# Nanobody mutants against a Bacteroidota DUF4332 domain-containing protein

The target is a DUF4332 domain-containing protein from Bacteroidota; the sequence may be one domain of it.

Target sequence: MTGKTTIQEVLLFPQMKPENVQKKDSAERYTEIGVPTEWVEPLQKLGYDMVDKLKGLNPNKLHQDLCGYNKKNKLGLANPTKEMVEQWCLDPWD

Starting nanobody, the first reference, numbered sequentially along the chain: QVQLQESGGGLVQPGGSLRLSCAASGSGFSVLAMGWYRQDPGKGRELVALIYLLNLTKYAGSVKGRFTISRDNAKNTVYLEMSSLKPEDTAVYYCNARFRNYDGELERFWGQGTQVTVSS

Backbone model:
């Protein structure tokens, strides 16, 4: 085996975290705070792949981003209300 | 400015019940969440129960099934029905309200605290 094969074998045995074990919360973690099931995947695609990343965000901006994402991608979802997004951004333990 | 007025604390025997009330008054803006925290001497405050504007509730594990939080939105008042009280529930209970100010920042208001004592 050449040194190139050793490099490829290192790539074939990656640390699990970056490619195959992404840190993203289960859908239940989102629905527990009132996120509709159909909004979980859009939130994660927008970069909020952990519920904790919603905490402390500006809810008006997040609401606008979600409504825009819905329209731009023609998802046909019911937009969340501003009040719903306020709830998602609150941390009860903070 | 929001002001919080707690009431309903006191001395009760183990197994007893109390109802705490917390009324919010002041500027005309909506409170995002209200609830209670409690504090033993020499310890930090812990969340007891919280109710959000849309009535989602959260409870500490130690009180789940014994305490019930509810809200009267017309009165901006939150109630904590406490039952099956134990000596471990003895603490000062602080009402807390969370709201978003005019600058868009989260603010928290605290009540003055009400003593709950569970003892023979």
């Amino acid at each position: 085996m050449t040194g190139k094969t050793t490099i490829q074998e290192v790539l074939l045995f990656p640390q699990m975290k970056p490619e195959n074990v992404q840190k993203k919360d289960s859908a239940e973690r989102y629905t527990e705070i009132g996120v509709p099931t159909e909004w979980v995947e859009p939130l994660q695609k927008l970069g909020y792949d952990m519920v904790d990343k919603l905490k402390g965000l500006n809810p008006n901006k997040l609401h606008q981003d979600l409504c825009g994402y819905n329209k731009k991608n023609k998802l046909g979802l019911a937009n969340p209300t501003k009040e719903m997004v306020e709830q998602w951004c609150l941390d009860p333990w903070d | 400015q929001v002001q919080l007025q707690e009431s309903g604390g006191g001395l009760v025997q183990p197994g007893g019940s109390l109802r705490l009330s917390c009324a919010a008054s002041g500027s005309g803006f909506s409170v995002l969440a209200m609830g209670w925290y409690r504090q033993d001497p020499g310890k930090g405050r812990e969340l007891v129960a919280l109710i959000y504007l849309l009535n989602l509730t959260k409870y500490a594990g130690s009180v789940k099934g014994r305490f019930t939080i509810s809200r009267d939105n017309a009165k901006n008042t939150v109630y904590l029905e406490m039952s099956s009280l134990k000596p471990e529930d003895t603490a000062v209970y602080y009402c807390n309200a969370r709201f978003r100010n005019y600058d868009g920042e989260l603010e928290r208001f605290w009540g003055q605290g009400t003593q709950v004592t569970v003892s023979s």

No binding has been measured for anything on this page: structures and outcomes alike are computed predictions.

## CDR1 position 32, the CDR2 rim and the CDR3 arginines

The first mutant carries L56I + R98F + R100K + R108I, and it comes out behind the reference in the prediction. In the reference, Leu56 in CDR2 packs against the target's Ile33 and Gln87. The three arginines are in CDR3: Arg98 hydrogen-bonds to the backbone of target Asp91 and pairs with the charge of Asp94, Arg100 packs on Pro59 and forms a salt bridge with Glu86, and Arg108 hydrogen-bonds to the backbone of Asp94. None of the four replacements is placed reliably in the model. One likely cost is that Phe98 has no charge to offer Asp94, but the mutations cannot be separated. The reference stays.

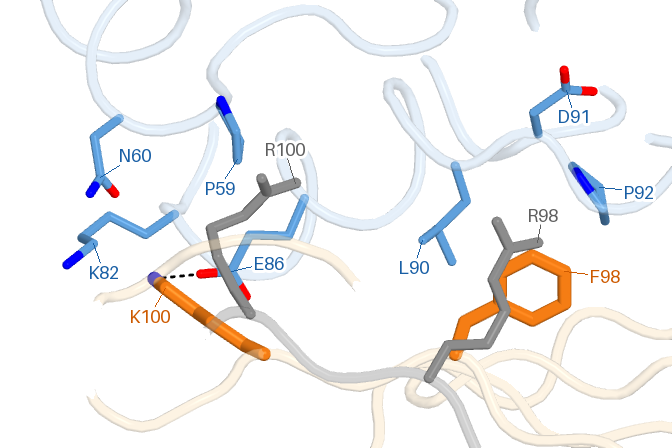
Close-up of R98F and R100K near target residues Pro59, Glu86, Leu90, Asp91 and Pro92, with the old side chains in gray, the new ones in orange and the target's residues in blue. Throughout, dashed lines are the polar contacts of just the one model drawn; some don't hold up in repeat predictions, and the text doesn't count them.

The next mutant has a single mutation, L32F in CDR1, and is predicted to weaken binding. Leu32 rests against target Glu86 and Leu90 in the reference, while the position of Phe32 cannot be read with any certainty. Phenylalanine is bulkier than leucine, so the larger ring may not be accommodated in this background. The reference is unchanged.

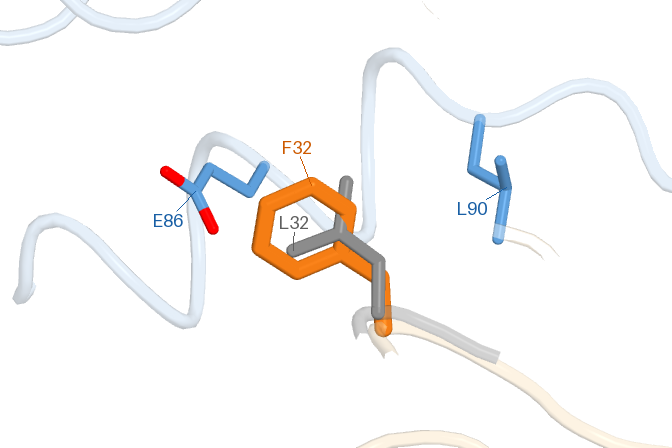
Close-up of L32F beside target residues Glu86 and Leu90.

L56T + R100M pairs a CDR2 mutation with a CDR3 one, and the prediction is for diminished binding. Leu56 gives up its packing on the target's Ile33 and Gln87, and Arg100 its packing on Pro59 and its salt bridge with Glu86; the model offers no dependable position for either new side chain. Threonine is smaller and more polar than leucine, which may suit Ile33 less well. How much each mutation contributes is unknown, and the reference is kept.

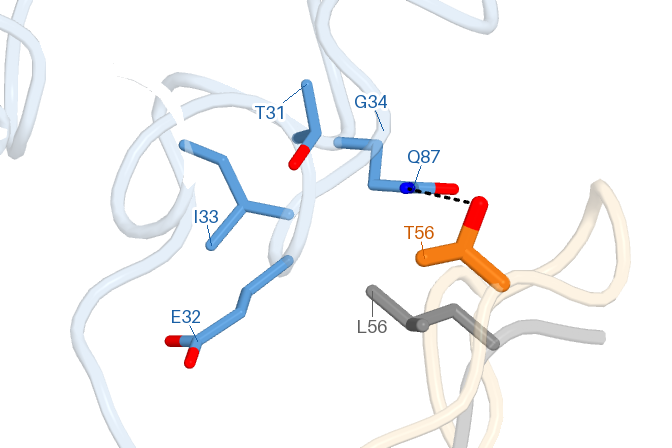
Close-up of L56T with target residues Ile33, Gly34 and Gln87 among those drawn.

L32F + K58P joins CDR1 to the end of CDR2, and this mutant falls behind the reference in the prediction. Leu32 again starts out against target Glu86 and Leu90, whereas Lys58 only grazes Ile33. Both replacements are left without a trustworthy placement. L32F alone already comes out behind in this same background, so it may account for some of the loss; what Pro58 adds is not isolated. The reference stands.

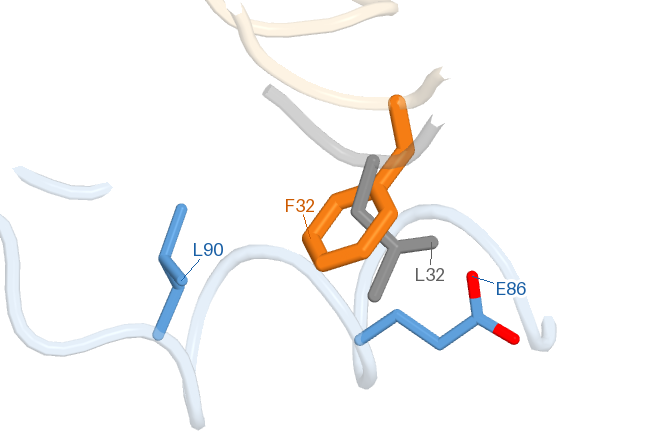
Close-up of L32F, drawn with target residues Glu86 and Leu90.

## Polar partners along CDR1, CDR2 and CDR3

F29Y + S30K + Y52T + G104D places two mutations in CDR1, one in CDR2 and one in CDR3, and together they are predicted to strengthen binding. Position 29 has no lasting contact with the target before or after. Ser30 has none either, but Lys30 forms a salt bridge with target Glu83. Tyr52 packs on Gln87 and Leu90; Thr52 keeps to Gln87 and adds a hydrogen bond. Gly104 touches nothing, while Asp104 hydrogen-bonds to Asn60. Elsewhere, Arg98 gains a hydrogen bond to the backbone of Pro92 and packs on that residue, as does Lys58, while Leu106 leaves Leu90. The new polar and charged pairings plausibly help, though no single mutation can be credited. All four are carried forward in the new reference.

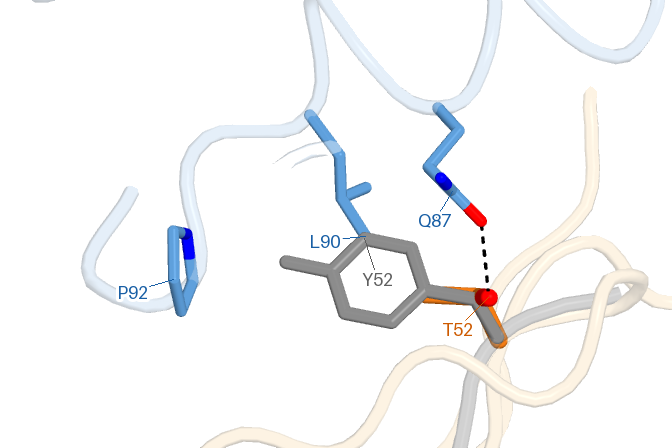
Close-up of Y52T near target residues Gln87, Leu90 and Pro92.

K30R + L56F changes CDR1 and CDR2 of the new reference, and binding is predicted to diminish. Arg30 keeps a positive charge but pairs with target Glu86 instead of Glu83. Phe56 still packs on Ile33 and Gln87 and also reaches Gly34. The whole pose shifts: Leu32 gains contact with Leu90 and Lys58 moves from Pro92 to Trp93, but Tyr37, in the framework, loses its hydrogen bond to the backbone of Pro92, and Arg98 loses its packing there. The bulk of Phe56 may contribute to the shift, though Arg30 could equally be involved. The reference stays.

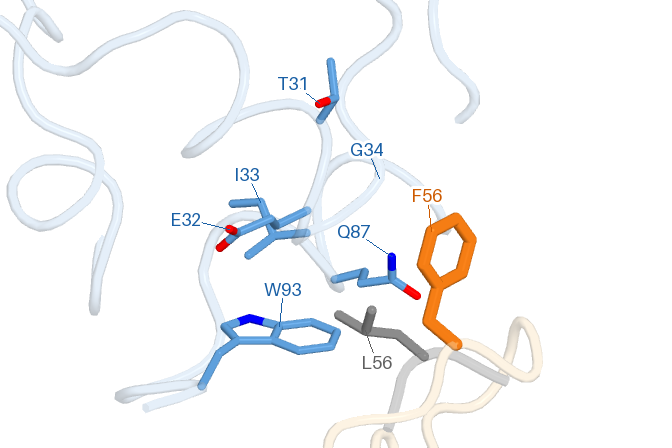
Close-up of L56F among target residues Ile33, Gly34, Gln87 and Trp93.

## The CDR2 face and position 100

L50Y + R100Y, one mutation in CDR2 and one in CDR3, leaves predicted binding about level with the reference. Leu50 packs on target Pro92, while Tyr50 packs on Trp93 instead. Arg100 packs on Pro59 and holds a salt bridge with Glu86; Tyr100 cannot form that bridge but packs on both residues. The pose moves, and Lys58 parts from Pro92. Contact through the tyrosine ring may make up for the missing charge. Without a clear gain, the reference is retained.

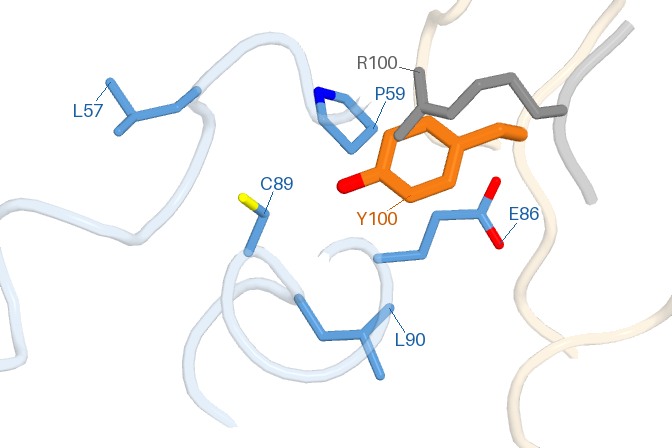
Close-up of R100Y with target residues Pro59, Glu86, Cys89 and Leu90.

L50D + L56F puts both mutations in CDR2, and the mutant comes out behind in the prediction. In the reference, Leu50 lies on target Pro92, and Leu56 on Ile33 and Gln87. Neither Asp50 nor Phe56 settles into a clear modelled position. Aspartate puts a negative charge where a greasy side chain had met a proline, a plausible source of loss, but the pair is not resolved into its parts. Nothing is carried forward.

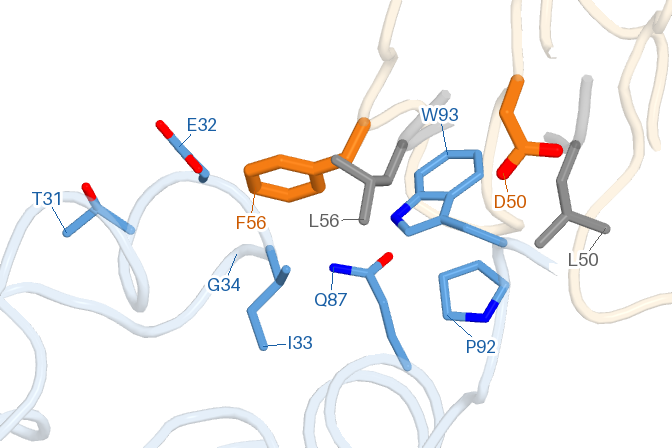
Close-up of L56F and L50D with target residues Ile33, Gln87, Pro92 and Trp93 among those drawn.

T52F + R100G combines CDR2 with CDR3 and is predicted to weaken binding by a large margin. Thr52 hydrogen-bonds to target Gln87 and packs on it, and Arg100 packs on Pro59 and bridges to Glu86. The model supports no definite contacts for Phe52 or Gly100. Glycine has no side chain with which to replace either of the arginine's roles, which probably matters, although Phe52 may share the blame. The reference holds.

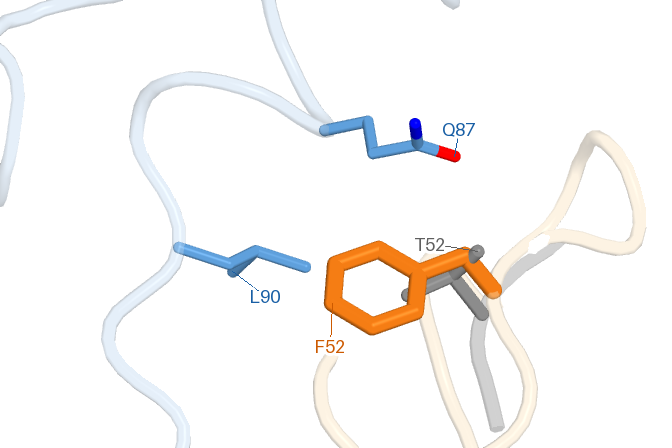
Close-up of T52F beside target residues Gln87 and Leu90.

L54F + R100F, again CDR2 with CDR3, makes no real difference to predicted binding. Leu54 packs on target Glu83, Met84 and Gln87; Phe54 keeps the first two. Arg100 trades its salt bridge with Glu86 for Phe100's packing on Pro59, Glu86 and Cys89. In the shifted pose, Leu32 touches Gln87 and Leu90, and framework Leu47 touches Asp94, but Tyr37 loses its backbone hydrogen bond at Pro92, and Leu50 and Lys58 lose their contact with that proline. The gains and losses may simply offset each other. The reference remains in place.

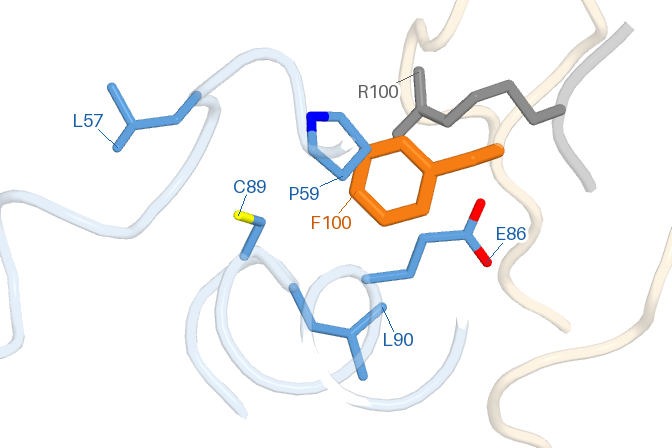
Close-up of R100F near target residues Pro59, Glu86, Cys89 and Leu90.

## CDR1 position 32 with its CDR3 neighbours

L32F + L106M brings a CDR1 mutation together with one in CDR3, and the pair is predicted to boost binding. Leu32 packs on target Glu86 in the current reference, and Phe32 covers both Glu86 and Leu90. Position 106 has no stable contact with either side chain. Around them, Asp104 now packs on Asn60 and Arg108 on Asp94, while Leu50 leaves Pro92. The wider reach of the phenylalanine ring may help here, yet L32F alone came out behind in the starting background, so its benefit seems to depend on context or on Met106. Both mutations join the reference.

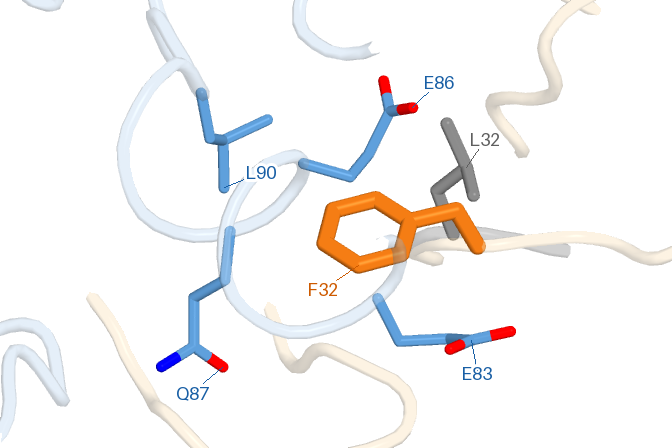
Close-up of L32F with target residues Glu83, Glu86, Gln87 and Leu90.

F32L + N55D + K58R + R98I spans all three CDRs, with positions 55 and 58 in CDR2, and it comes out behind in the prediction. Leu32 keeps the contacts with target Glu86 and Leu90, and position 55 meets nothing before or after. Lys58 sits near the target's Lys55, a like charge; Arg58 makes only marginal contact with Ile33, Pro92 and Trp93. Arg98 packs on Leu90 and Pro92 and hydrogen-bonds to the backbone of Asp91 and Pro92, whereas Ile98 retains only Leu90. Met106 gains Cys89 and Leu90, but Arg100 leaves Pro59, and Arg108 loses its backbone hydrogen bond at Asp94. Isoleucine cannot hydrogen-bond through its side chain, a likely part of the cost, with the other mutations not excluded. The reference stays.

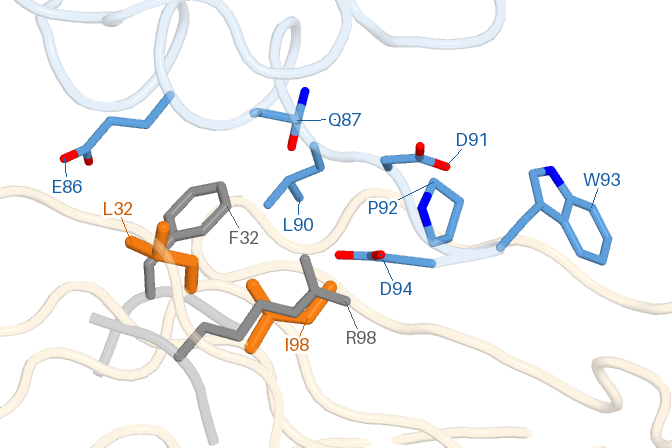
Close-up of R98I and F32L among target residues Glu86, Leu90, Asp91, Pro92 and Asp94.

## The CDR2 tip and the CDR3 contacts

L56T + R98N touches CDR2 and CDR3, and predicted binding drops far below the reference. Leu56 had packed on target Ile33 and Gln87, and Arg98 had lain on Leu90 and Pro92 while hydrogen-bonding to the backbone of Asp91 and Pro92. The prediction fixes neither Thr56 nor Asn98 in place. Asparagine is shorter than arginine and uncharged, so it may fail to span the same contacts; the share of Thr56 is unknown. The reference is kept.

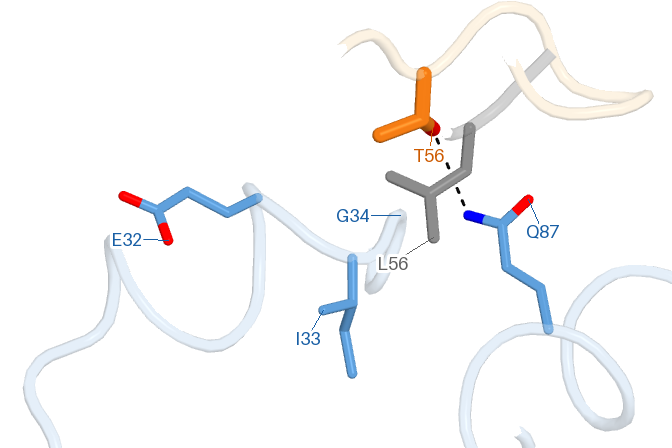
Close-up of L56T beside target residues Glu32, Ile33, Gly34 and Gln87.

L54V is a lone mutation in CDR2, and it is predicted to weaken binding greatly. Leu54 packs on target Glu83, Met84 and Gln87, and Val54 has no well-defined place in the model. Valine is hydrophobic too, but shorter, so the likely problem is reach. Here the effect belongs to one position. The reference is unchanged.

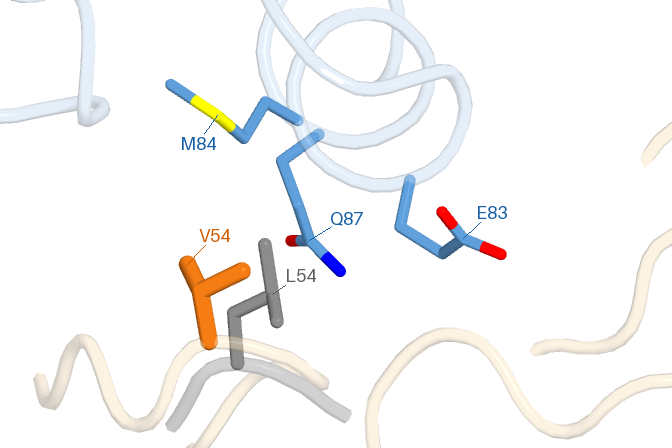
Close-up of L54V near target residues Glu83, Met84 and Gln87.

D103Y, a single mutation in CDR3, leaves predicted binding essentially where it was. Neither Asp103 nor Tyr103 has a lasting contact with the target, which fits the lack of effect even though charge, size and aromaticity all change. The reference stays as it is.

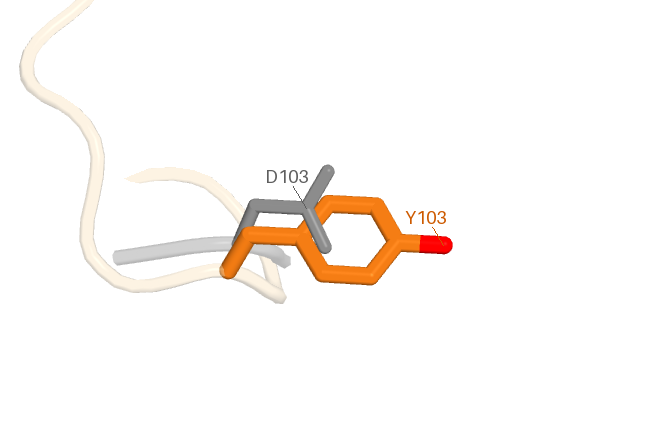
Close-up of D103Y, with no target residue close enough to be drawn.

L54G + L56F + R98Y + R108G covers two CDR2 and two CDR3 positions, and it lands far behind the reference in the prediction. The side chains replaced include Leu54 on target Glu83, Met84 and Gln87, Leu56 on Ile33 and Gln87, and Arg98 on Leu90 and Pro92. Arg108 packs on Asp94, forms a salt bridge with it and hydrogen-bonds to its backbone. Nothing reliable can be said about where the four new residues lie. Since shortening Leu54 to valine is costly by itself, removing that side chain altogether is a plausible contributor, but not a proven sole cause. The reference stands.

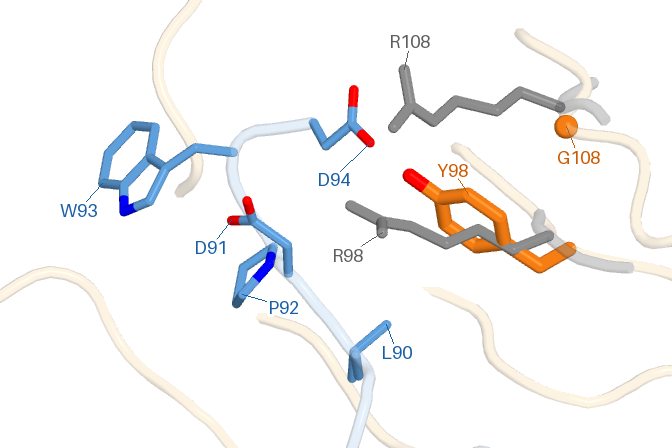
Close-up of R98Y and R108G, with the variant laid onto the earlier design's pose, near target residues Leu90, Asp91, Pro92, Trp93 and Asp94.

## The end of CDR3, position 100 and position 32

R108H is a single mutation near the end of CDR3, and it is predicted to strengthen binding by a large margin. On paper the contacts point the other way: Arg108 has its salt bridge, packing and backbone hydrogen bond at target Asp94, and His108 barely meets that residue. Phe32 also lets go of Leu90, and Tyr37 of the backbone of Pro92. In return, Lys30 packs on Glu83 and Met106 on Asp94. These modest gains do not explain so large an effect, and the cause remains open. His108 enters the reference.

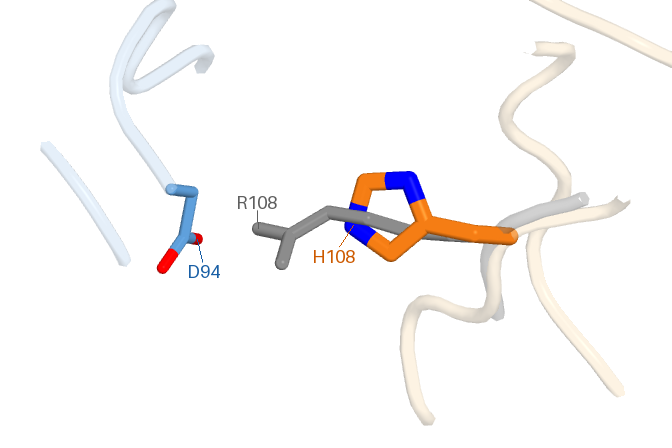
Close-up of R108H beside target residue Asp94.

R100D, a single CDR3 mutation, puts predicted binding far behind the reference. Arg100 packs on target Pro59 and forms a salt bridge with Glu86, while Asp100 finds no settled position. The mutation reverses the charge facing Glu86, so repulsion between two negative groups is the likely reason. The reference keeps its arginine.

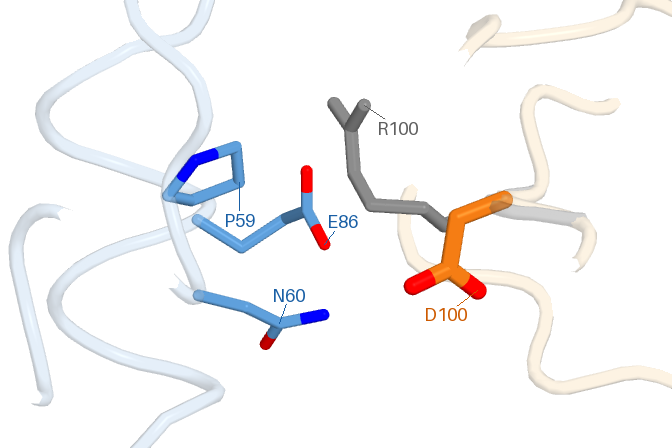
Close-up of R100D, with the variant laid onto the earlier design's pose, near target residues Pro59, Asn60 and Glu86.

F32I changes CDR1 alone, and the mutant comes out behind in the prediction. Phe32 and Ile32 both pack on target Glu86, so the direct contact looks much the same, but Met106 loses its packing on Asp94. Isoleucine lacks the flat aromatic ring, which may matter in this background. The reference is not replaced.

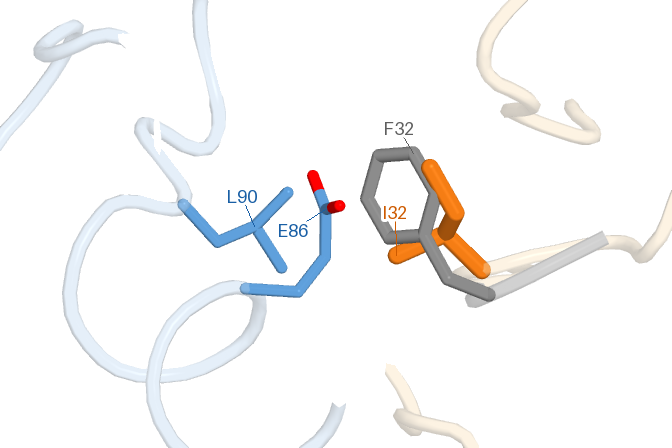
Close-up of F32I with target residues Glu86 and Leu90.

## The whole interface

The overall best design is the reference carrying F29Y + S30K + L32F + Y52T + G104D + L106M + R108H. Its predicted binding is far stronger than that of the starting nanobody, though whether it binds in reality is unknown.

Final nanobody: QVQLQESGGGLVQPGGSLRLSCAASGSGYKVFAMGWYRQDPGKGRELVALITLLNLTKYAGSVKGRFTISRDNAKNTVYLEMSSLKPEDTAVYYCNARFRNYDDEMEHFWGQGTQVTVSS

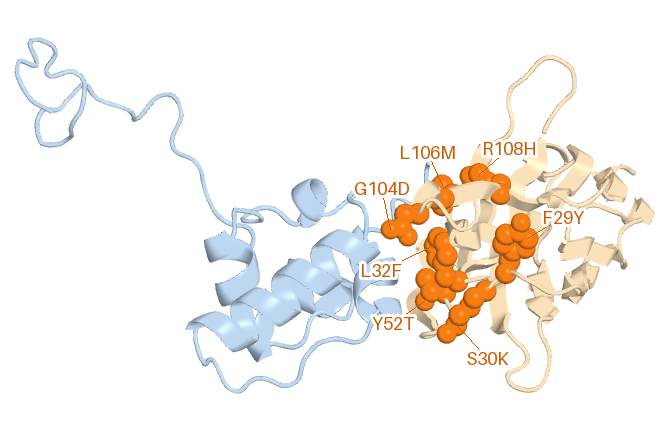
The whole final complex, with the target in pale blue, the binder in pale orange and the side chains that differ from the start shown as orange spheres.

## What this target wants from a binder

The site combines a helix bearing Glu83, Glu86 and Gln87 with a greasier tail around Leu90, Pro92 and Trp93. The predictions favor a binder that answers both.

Facing the helix, the clearest lessons are at positions 54 and 100. Position 54 favors a hydrophobic side chain at least as long as leucine: valine alone is costly, while phenylalanine, tried beside R100F, is tolerated. Position 100 favors arginine. Tyrosine and phenylalanine hold level in paired mutants, so the positive charge is not strictly required, but a negative charge there is to be avoided.

Lys30 opposite Glu83, Thr52 on Gln87 and Asp104 with Asn60 form a favorable polar set, though they arrived together with F29Y and their shares are unknown. Position 32 depends on context: phenylalanine fails in the starting background, then succeeds alongside Met106 in a later one, where isoleucine does worse.

Toward the tail, the predictions favor keeping Arg98, which reaches Leu90, Pro92 and the nearby backbone, and Leu56, which packs on Gln87. Every replacement tried at either position came out behind, but always with other mutations present. Position 50 accepts tyrosine in a paired mutant, whereas aspartate appears in one that falls behind. Framework Leu47 packs on Pro92 and Trp93 but was never varied.

At position 108, histidine is strongly favored over arginine for reasons the contacts do not reveal, a reminder that a visible salt bridge does not guarantee a better prediction. Position 103 faces away from the target and seems free to change.